Client: The target is a DUF4325 domain-containing protein from Clostridium bornimense: MVKLIVKNITGGNTSQDEATLLKQIIYENLEEYIELDFLGMDKIPSTFFFTLFSDLIYNKGRNFIIDKIKITNLKNPDAYNRMINGTNF

The starting nanobody, numbered sequentially along its chain, is: EVQLVESGGGLVQAGESLRLSCAASGSLSFILTMGWYRQPPGKQREGVAAINFDGETKYAESVKGRFAISKANAKNTVYLQMNSLRPEDTAVYYCKVETITRDYWGQGTQVTVSS

Predicted complex (target, then binder):
């Protein structure tokens, strides 16, 4: 399990450039289970999560991300859940 | 402003087919999912079919093998091909578009299947 403290990686910034940086670090660690720890960060924009995960969803599917990546200490989980869970009936 | 325009409903006999269309227009955020829900007479709205931005599809158990969802990305349009229709498929069918920020619903189109 690789723990990535998002605030330490992005400096607390949720710009598209920082999303791209974090995306690359995730890609470099995909052979491991990954924890993304949002401790100390405020609400994360939906666009940040889309930039972070849209290509992984496209290339590997949502189940890959759900199985591989654990999200912790996120203040606004709905922004992530809307994207990652898809539609459930 | 976002608008969803549904078309293709109507009255058909059991065993026949219908094709529903829903075109999304306006200032849309990134679309995550497009889908169809239905409300049978006197019942609550239920999910029918959905297609995610990555092409993955989901179906209610009651319609698997009979209904097919598809999309035309260039037109922001989702389709529902409904084959082998049964009287229990009678409902108002609603288009739903889920974006990264919010959900949008169509006005609904009536599908009536007579025996």
């Amino acid at each position: 399990m690789v723990k990535l403290i998002v605030k330490n990686i992005t400096g607390g910034n949720t710009s598209q450039d920082e999303a791209t940086l974090l995306k690359q670090i995730i890609y470099e660690n995909l052979e491991e289970y990954i924890e993304l720890d949002f401790l100390g960060m405020d609400k994360i924009p939906s666009t940040f999560f889309f930039t972070l995960f849209s290509d992984l969803i496209y290339n590997k599917g949502r189940n890959f991300i759900i199985d591989k990546i654990k999200i912790t200490n996120l203040k606004n989980p709905d922004a992530y859940n809307r994207m990652i869970n898809g539609t459930n009936f | 402003e976002v608008q969803l325009v549904e078309s293709g409903g109507g009255l058909v006999q059991a065993g026949e087919s219908l094709r529903l269309s829903c075109a999304a227009s306006g200032s849309l955020s990134f679309i995550l999912t497009m889908g169809w829900y239905r409300q049978p007479p006197g019942k609550q709205r239920e999910g029918v079919a959905a297609i995610n931005f990555d092409g993955e599809t989901k179906y209610a158990e009651s319609v698997k093998g009979r209904f097919a969802i598809s999309k035309a990305n260039a037109k922001n349009t989702v389709y529902l091909q409904m084959n082998s229709l049964r009287p229990e498929d009678t409902a108002v069918y609603y288009c739903k578009v889920e974006t990264i920020t919010r959900d949008y619903w169509g006005q609904g189109t009536q599908v009536t299947v007579s025996s």

Consultant: Every structure, gain, loss and tie discussed here is computed rather than measured.

Client: The first round makes N52W and D103R in the binder. Asn52 rests against target Arg62, and Asp103 forms a salt bridge with target Arg82. How do these mutations change affinity?

Consultant: They are predicted to lower it sharply, and no reliable binding pose emerges. Arg103 would face another positive charge, a plausible cause, though the bulky tryptophan may contribute.

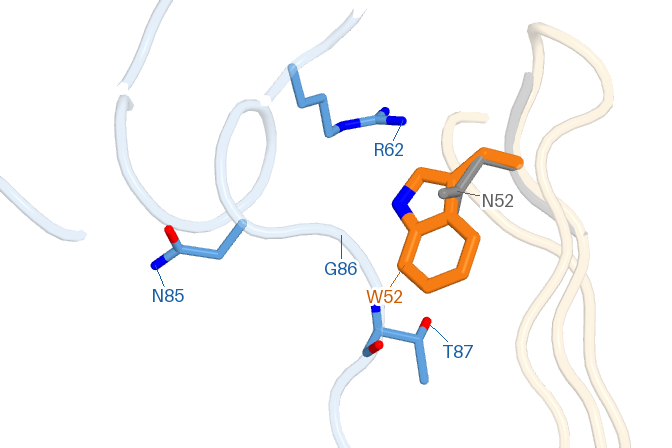
N52W laid onto the earlier pose, with the old side chain gray, the new one orange, and target residues including Arg62 and Thr87 blue. In every panel, a dashed line is a polar contact in that particular model; the description keeps to bonds found in a majority of the models.

Client: Next come F30Y, F53Q and D103G. Phe30 touches target Phe50, Phe53 covers target Phe50, Ser54, Ile57 and Tyr58, and Asp103 pairs with target Arg82. Does this variant lose affinity?

Consultant: Yes, the predicted loss is large, with no dependable pose. Giving up both aromatic packing and a salt bridge could explain it, but their effects can't be separated.

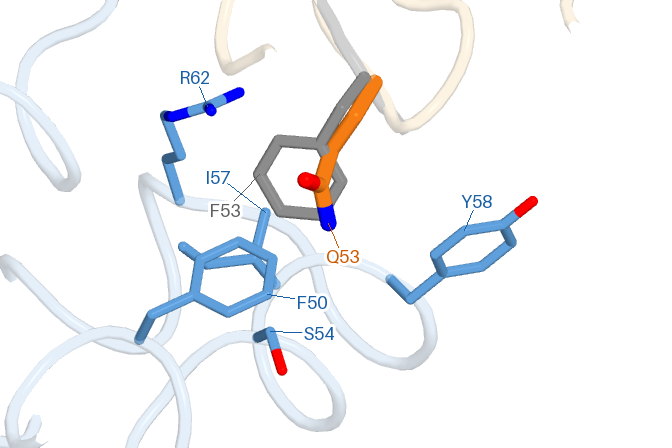
F53Q laid onto the earlier pose, beside target Phe50, Ser54, Ile57 and Tyr58.

Client: With L32E and E56S, would the binder lose grip? Leu32 sits against target Phe50, Arg82 and Met83, while Glu56 only grazes target Arg62.

Consultant: Yes, its grip is expected to loosen greatly, and its placement becomes uncertain. A charge beside greasy phenylalanine and methionine side chains is probably costly, although L32E isn't tested alone.

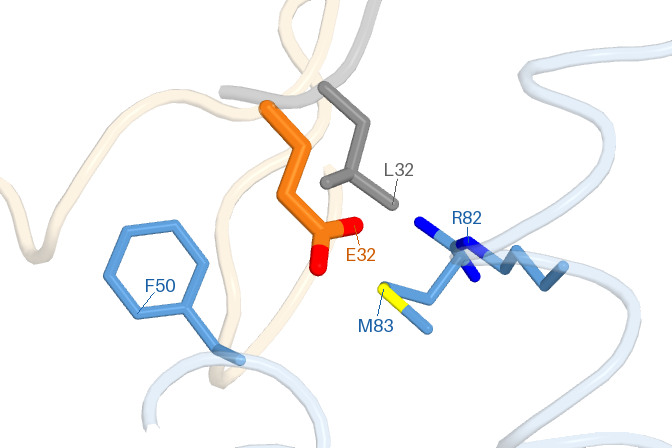
L32E beside target Phe50, Arg82 and Met83.

Client: Asp54 touches target Ile57 and Tyr58 and pairs with target Arg62. Ile100 contacts target Ser46, Thr47 and Phe50, its backbone hydrogen-bonding to that serine. Briefly: D54E with I100F, and binding?

Consultant: Predicted binding is badly impaired, with no trustworthy pose. Glutamate keeps the charge, so crowding by the new ring is a reasonable but unproven guess.

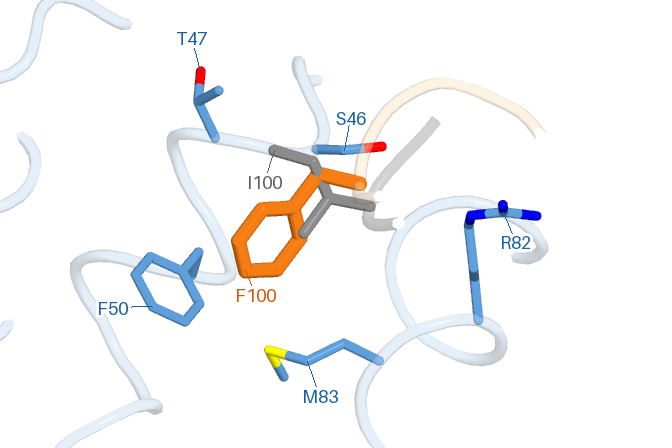
I100F among target Ser46, Thr47, Phe50, Arg82 and Met83.

Client: In CDR3, Thr101 brushes target Arg82, and the backbone of Arg102 hydrogen-bonds to it. How do T101D and R102K change affinity?

Consultant: They raise predicted affinity, so this variant replaces the starting design as the reference. Lys102 keeps the backbone bond, and Asp101 lightly touches target Ser46 and Arg82. Such similar contacts don't explain the gain or show which mutation matters.

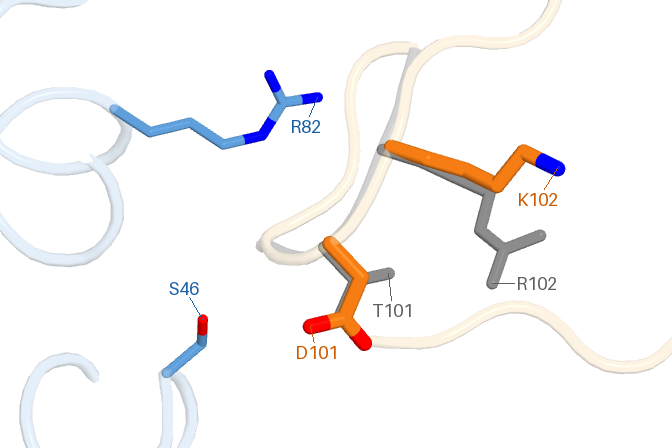
R102K and T101D near target Ser46 and Arg82.

Client: Does adding I100P and D103E cost affinity? Ile100 lies against target Ser46 and Thr47, with a backbone bond to the serine, and Asp103 bridges to target Arg82.

Consultant: Yes, computed affinity falls steeply, and no convincing pose remains. Proline restricts the backbone and lacks an amide hydrogen, which may distort the loop. The longer glutamate could also misplace the charge.

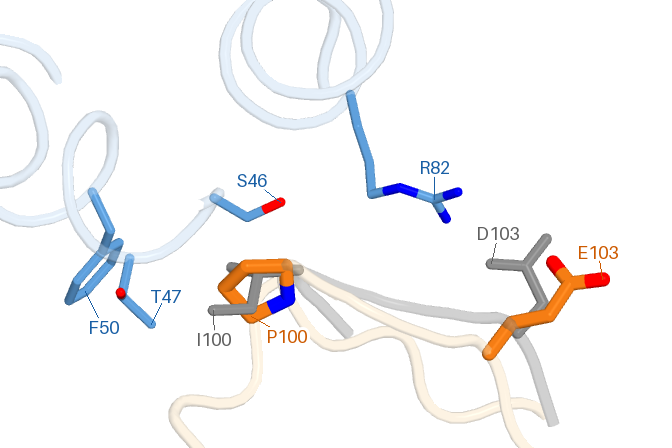
I100P and D103E with target Ser46, Thr47, Phe50 and Arg82.

Client: Asp101 skims target Ser46 and Arg82, and Asp103 holds its salt bridge. If a variant with D101L and D103P were made, would it lose grip?

Consultant: Yes, the modelled grip is far looser. Leu101 grazes target Thr47, and Pro103 makes no lasting contact. Binder Glu98 switches from target Thr87 to target Arg82, while binder Thr33 loses its bond to that threonine and binder Leu32 leaves the arginine. Removing the arginine's acidic partner may reorganize the interface.

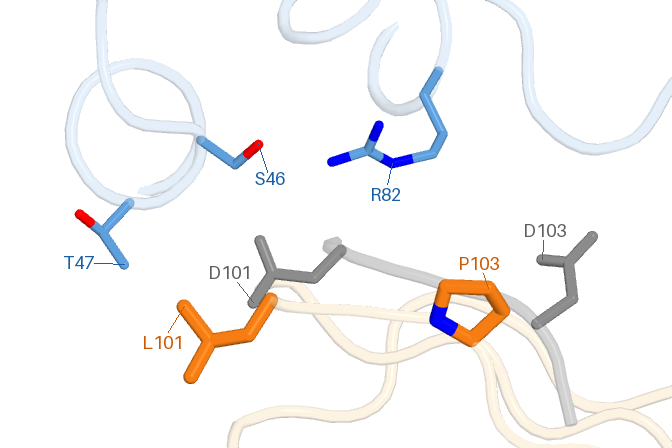
D101L and D103P near target Ser46, Thr47 and Arg82.

Client: Phe53 covers target Phe50, Ser54 and Ile57, Ile100 meets target Ser46 and Thr47, and Asp101 makes only glancing contact. What do F53L, I100V and D101Y do to binding?

Consultant: They impair predicted binding. Leu53 misses target Phe50, and binder Asp54 loses its salt bridge. Val100 touches target Ser46 and Phe50, with its backbone bond now going to target Arg82, while Tyr101 hardly engages. The smaller side chains at 53 and 100 may fit less snugly.

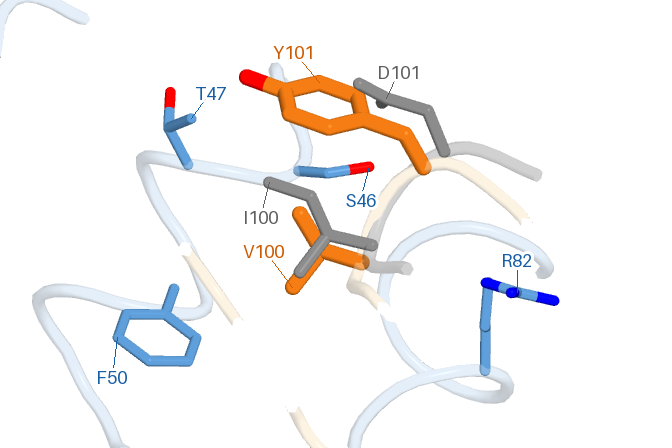
I100V and D101Y beside target Ser46, Thr47, Phe50 and Arg82.

Client: In the reference, Leu32 leans on target Phe50 and Arg82. How does L32Y alone change affinity?

Consultant: It lowers predicted affinity. Tyr32 keeps both partners and adds target Met83, so the contacts don't account for the drop. Perhaps a rigid ring fits here less comfortably than branched leucine.

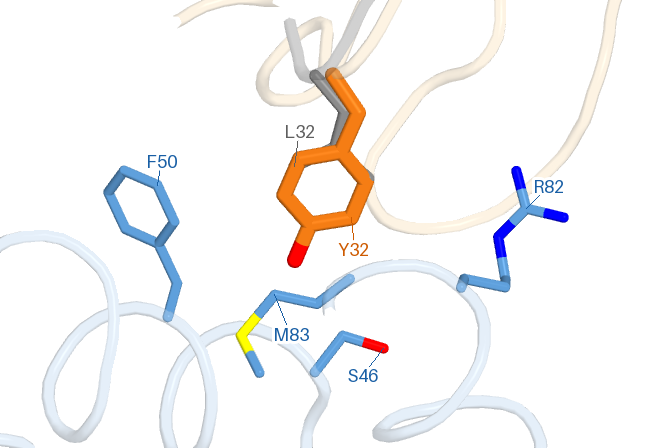
L32Y among target Ser46, Phe50, Arg82 and Met83.

Client: Does L32F, replacing that same leucine, lose affinity?

Consultant: Yes, and the computed loss is large. Phe32 touches target Phe50 and Met83 but not Arg82, and the backbone bonds from binder Ile100 to target Ser46 and binder Lys102 to target Arg82 disappear. Both aromatic replacements suggest that shape matters here, and this one may displace CDR3.

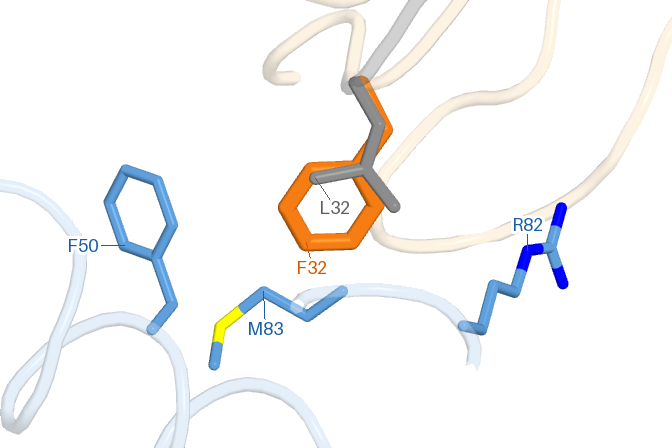
L32F beside target Phe50, Arg82 and Met83.

Client: Would D54F with D101Q loosen the grip? Asp54 touches target Ile57 and Tyr58 and pairs with target Arg62, while Asp101 skims target Ser46 and Arg82.

Consultant: Yes, a much weaker grip is predicted, without a reliable pose. Phenylalanine cannot replace the salt bridge, which seems likelier to matter than the peripheral mutation at 101.

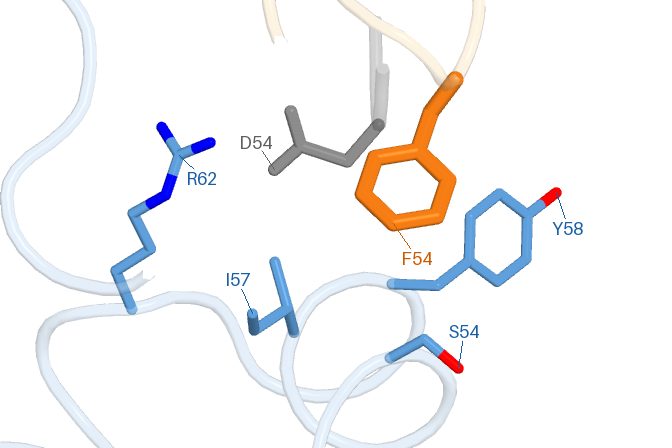
D54F with target Ser54, Ile57, Tyr58 and Arg62.

Client: Phe30, in CDR1, rests on target Phe50. Briefly: F30A and binding?

Consultant: Predicted binding improves, and F30A joins the reference. Ala30 still touches target Phe50, so a methyl group suffices for contact. Dropping the ring may let the loop settle more easily.

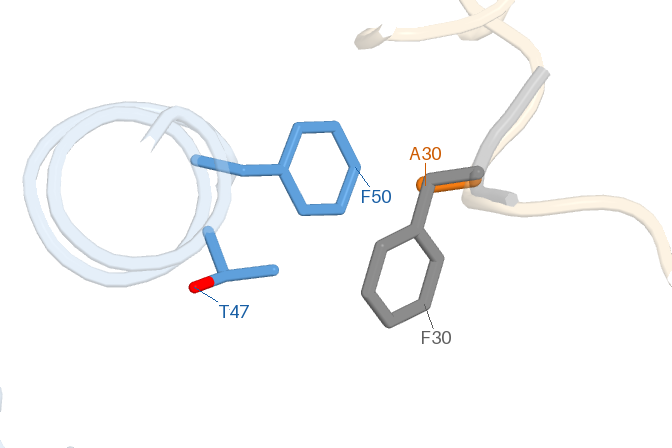
F30A near target Thr47 and Phe50.

Client: Thr33 hydrogen-bonds to target Thr87, and binder Thr57 has no persistent target contact. How do T33S and T57I change affinity?

Consultant: Predicted affinity is about the same, so the reference stands. Ser33 keeps the bond, presumably because it retains a hydroxyl, and binder Ile57 stays uninvolved. Binder Ile100 loses a backbone bond to target Arg82 without evident cost.

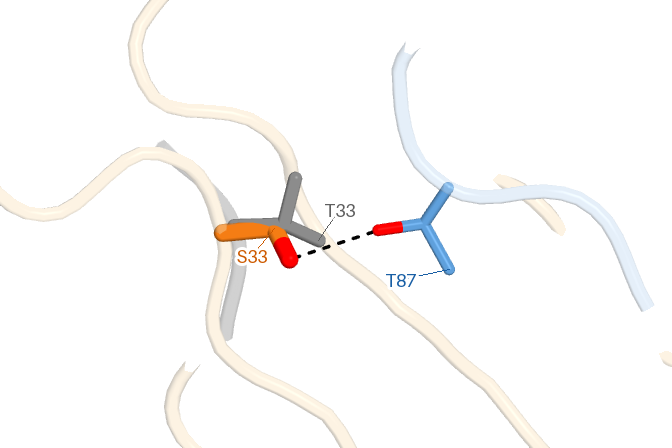
T33S beside target Thr87.

Client: Does combining D54E, E98D and D101T lose affinity? Asp54 contacts target Ile57, Tyr58 and Arg62, Glu98 hydrogen-bonds to target Thr87, and Asp101 brushes target Ser46 and Arg82.

Consultant: No, it gains predicted affinity and becomes the reference. Glu54 keeps the packing and salt bridge, Asp98 both bonds to and presses against target Thr87, and the restored Thr101 stays peripheral. Binder Lys58 trades bonds to target Thr87 and Asn88 for one to the backbone of target Phe89, and binder Ala50 leaves that threonine.

The fit along this target loop may be better, though no single mutation earns the credit. Since Glu54 is tolerated here, I100F looks the likelier culprit in their earlier pairing.

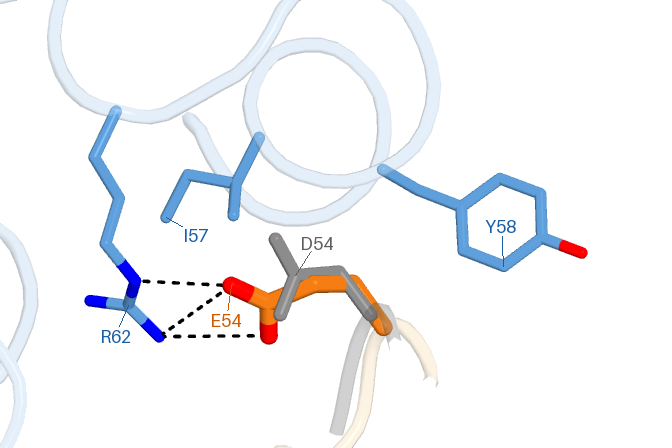
D54E with target Ile57, Tyr58 and Arg62.

Client: Ala50 touches target Phe89, and Phe53 covers target Phe50, Ser54 and Ile57. With A50G and F53Y, would the binder lose grip?

Consultant: Yes, its expected grip weakens greatly, and no clear pose emerges. Glycine removes a packing methyl, while tyrosine brings a hydroxyl to a largely nonpolar patch. Either could be responsible.

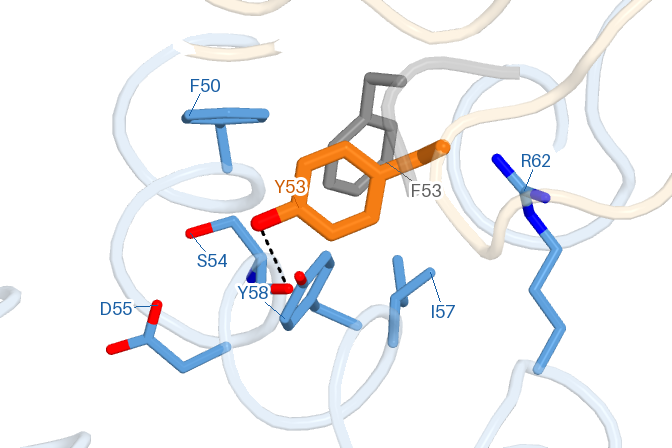
F53Y among target residues including Phe50, Ser54, Ile57 and Tyr58.

Client: Thr99 bonds through its backbone to target Arg82, and Thr101 grazes target Ser46 and Arg82. In short: T99D with T101Q, and binding?

Consultant: Essentially no predicted effect, so neither is kept. Asp99 retains the backbone bond, and Gln101 stays at the margin. Binder Phe53 and Ile100 gain contact with target Met83 as binder Leu32 loses it, and they give up target Phe50 and Thr47 respectively. These shifts may cancel out.

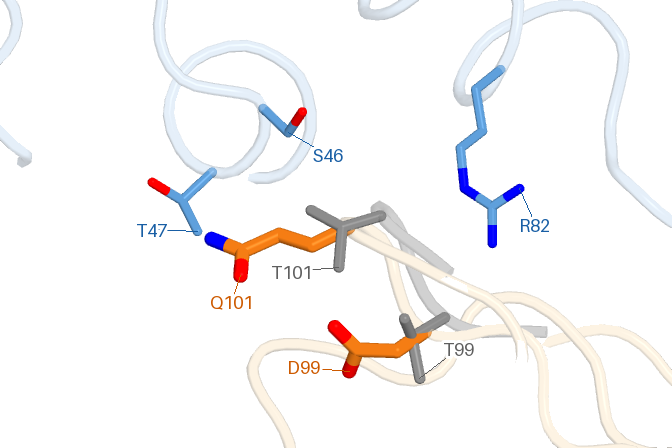
T101Q and T99D near target Ser46, Thr47 and Arg82.

Client: How does T99K, at that same backbone-bonded threonine, change affinity?

Consultant: It lowers computed affinity greatly. Lys99 keeps its bond, but binder Leu32 and Lys102 lose their holds on target Arg82. With threonine and aspartate both tolerated, a long, positive side chain may be unsettling the arginine's surroundings.

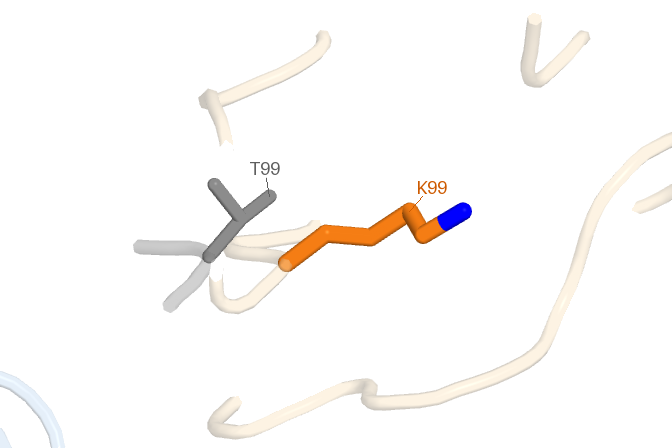
Close-up of T99K in the binder.

Client: Phe53 lies on target Phe50, Ser54 and Ile57, and Asp98 bonds to and touches target Thr87. Does a variant with F53H and D98T lose affinity?

Consultant: Yes, a large loss is predicted, with no credible pose. Histidine is smaller and more polar than phenylalanine, and threonine may not reproduce aspartate's hydrogen bond. Their shares of the loss are unknown.

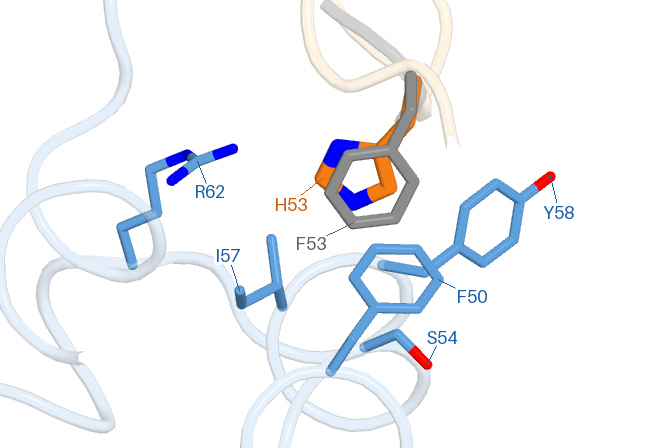
F53H laid onto the earlier pose, beside target Phe50, Ser54, Ile57 and Tyr58.

Client: Which design comes out best overall?

Consultant: The one carrying F30A, D54E, E98D and R102K, with position 101 back to threonine. It has a confidently modelled interface and is predicted to bind far better than the start: EVQLVESGGGLVQAGESLRLSCAASGSLSAILTMGWYRQPPGKQREGVAAINFEGETKYAESVKGRFAISKANAKNTVYLQMNSLRPEDTAVYYCKVDTITKDYWGQGTQVTVSS

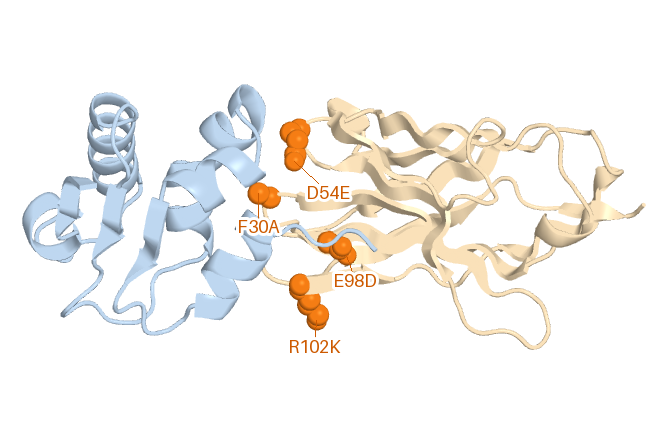
The final complex, target pale blue and binder pale orange, with side chains that differ from the start as orange spheres.

Client: So what does this target want from a binder?

Consultant: The predictions favor nonpolar packing of the right size around target Phe50: alanine at binder position 30, leucine at 32, phenylalanine at 53 and isoleucine at 100. They favor acids facing the target's arginines, binder Glu54 for Arg62 and binder Asp103 for Arg82, with the CDR3 backbone also bonding to the latter. Target Thr87 suits a hydroxyl at binder 33 and an acid at 98, while target Phe89 rests against binder Tyr37, Ala50 and Lys58.

They disfavor aromatic rings at 32 and lysine at 99. Less certainly, because those mutations come in combinations, they argue against removing either salt bridge, a charge at 32, polar replacements at 53, and proline or a bulky ring at 100.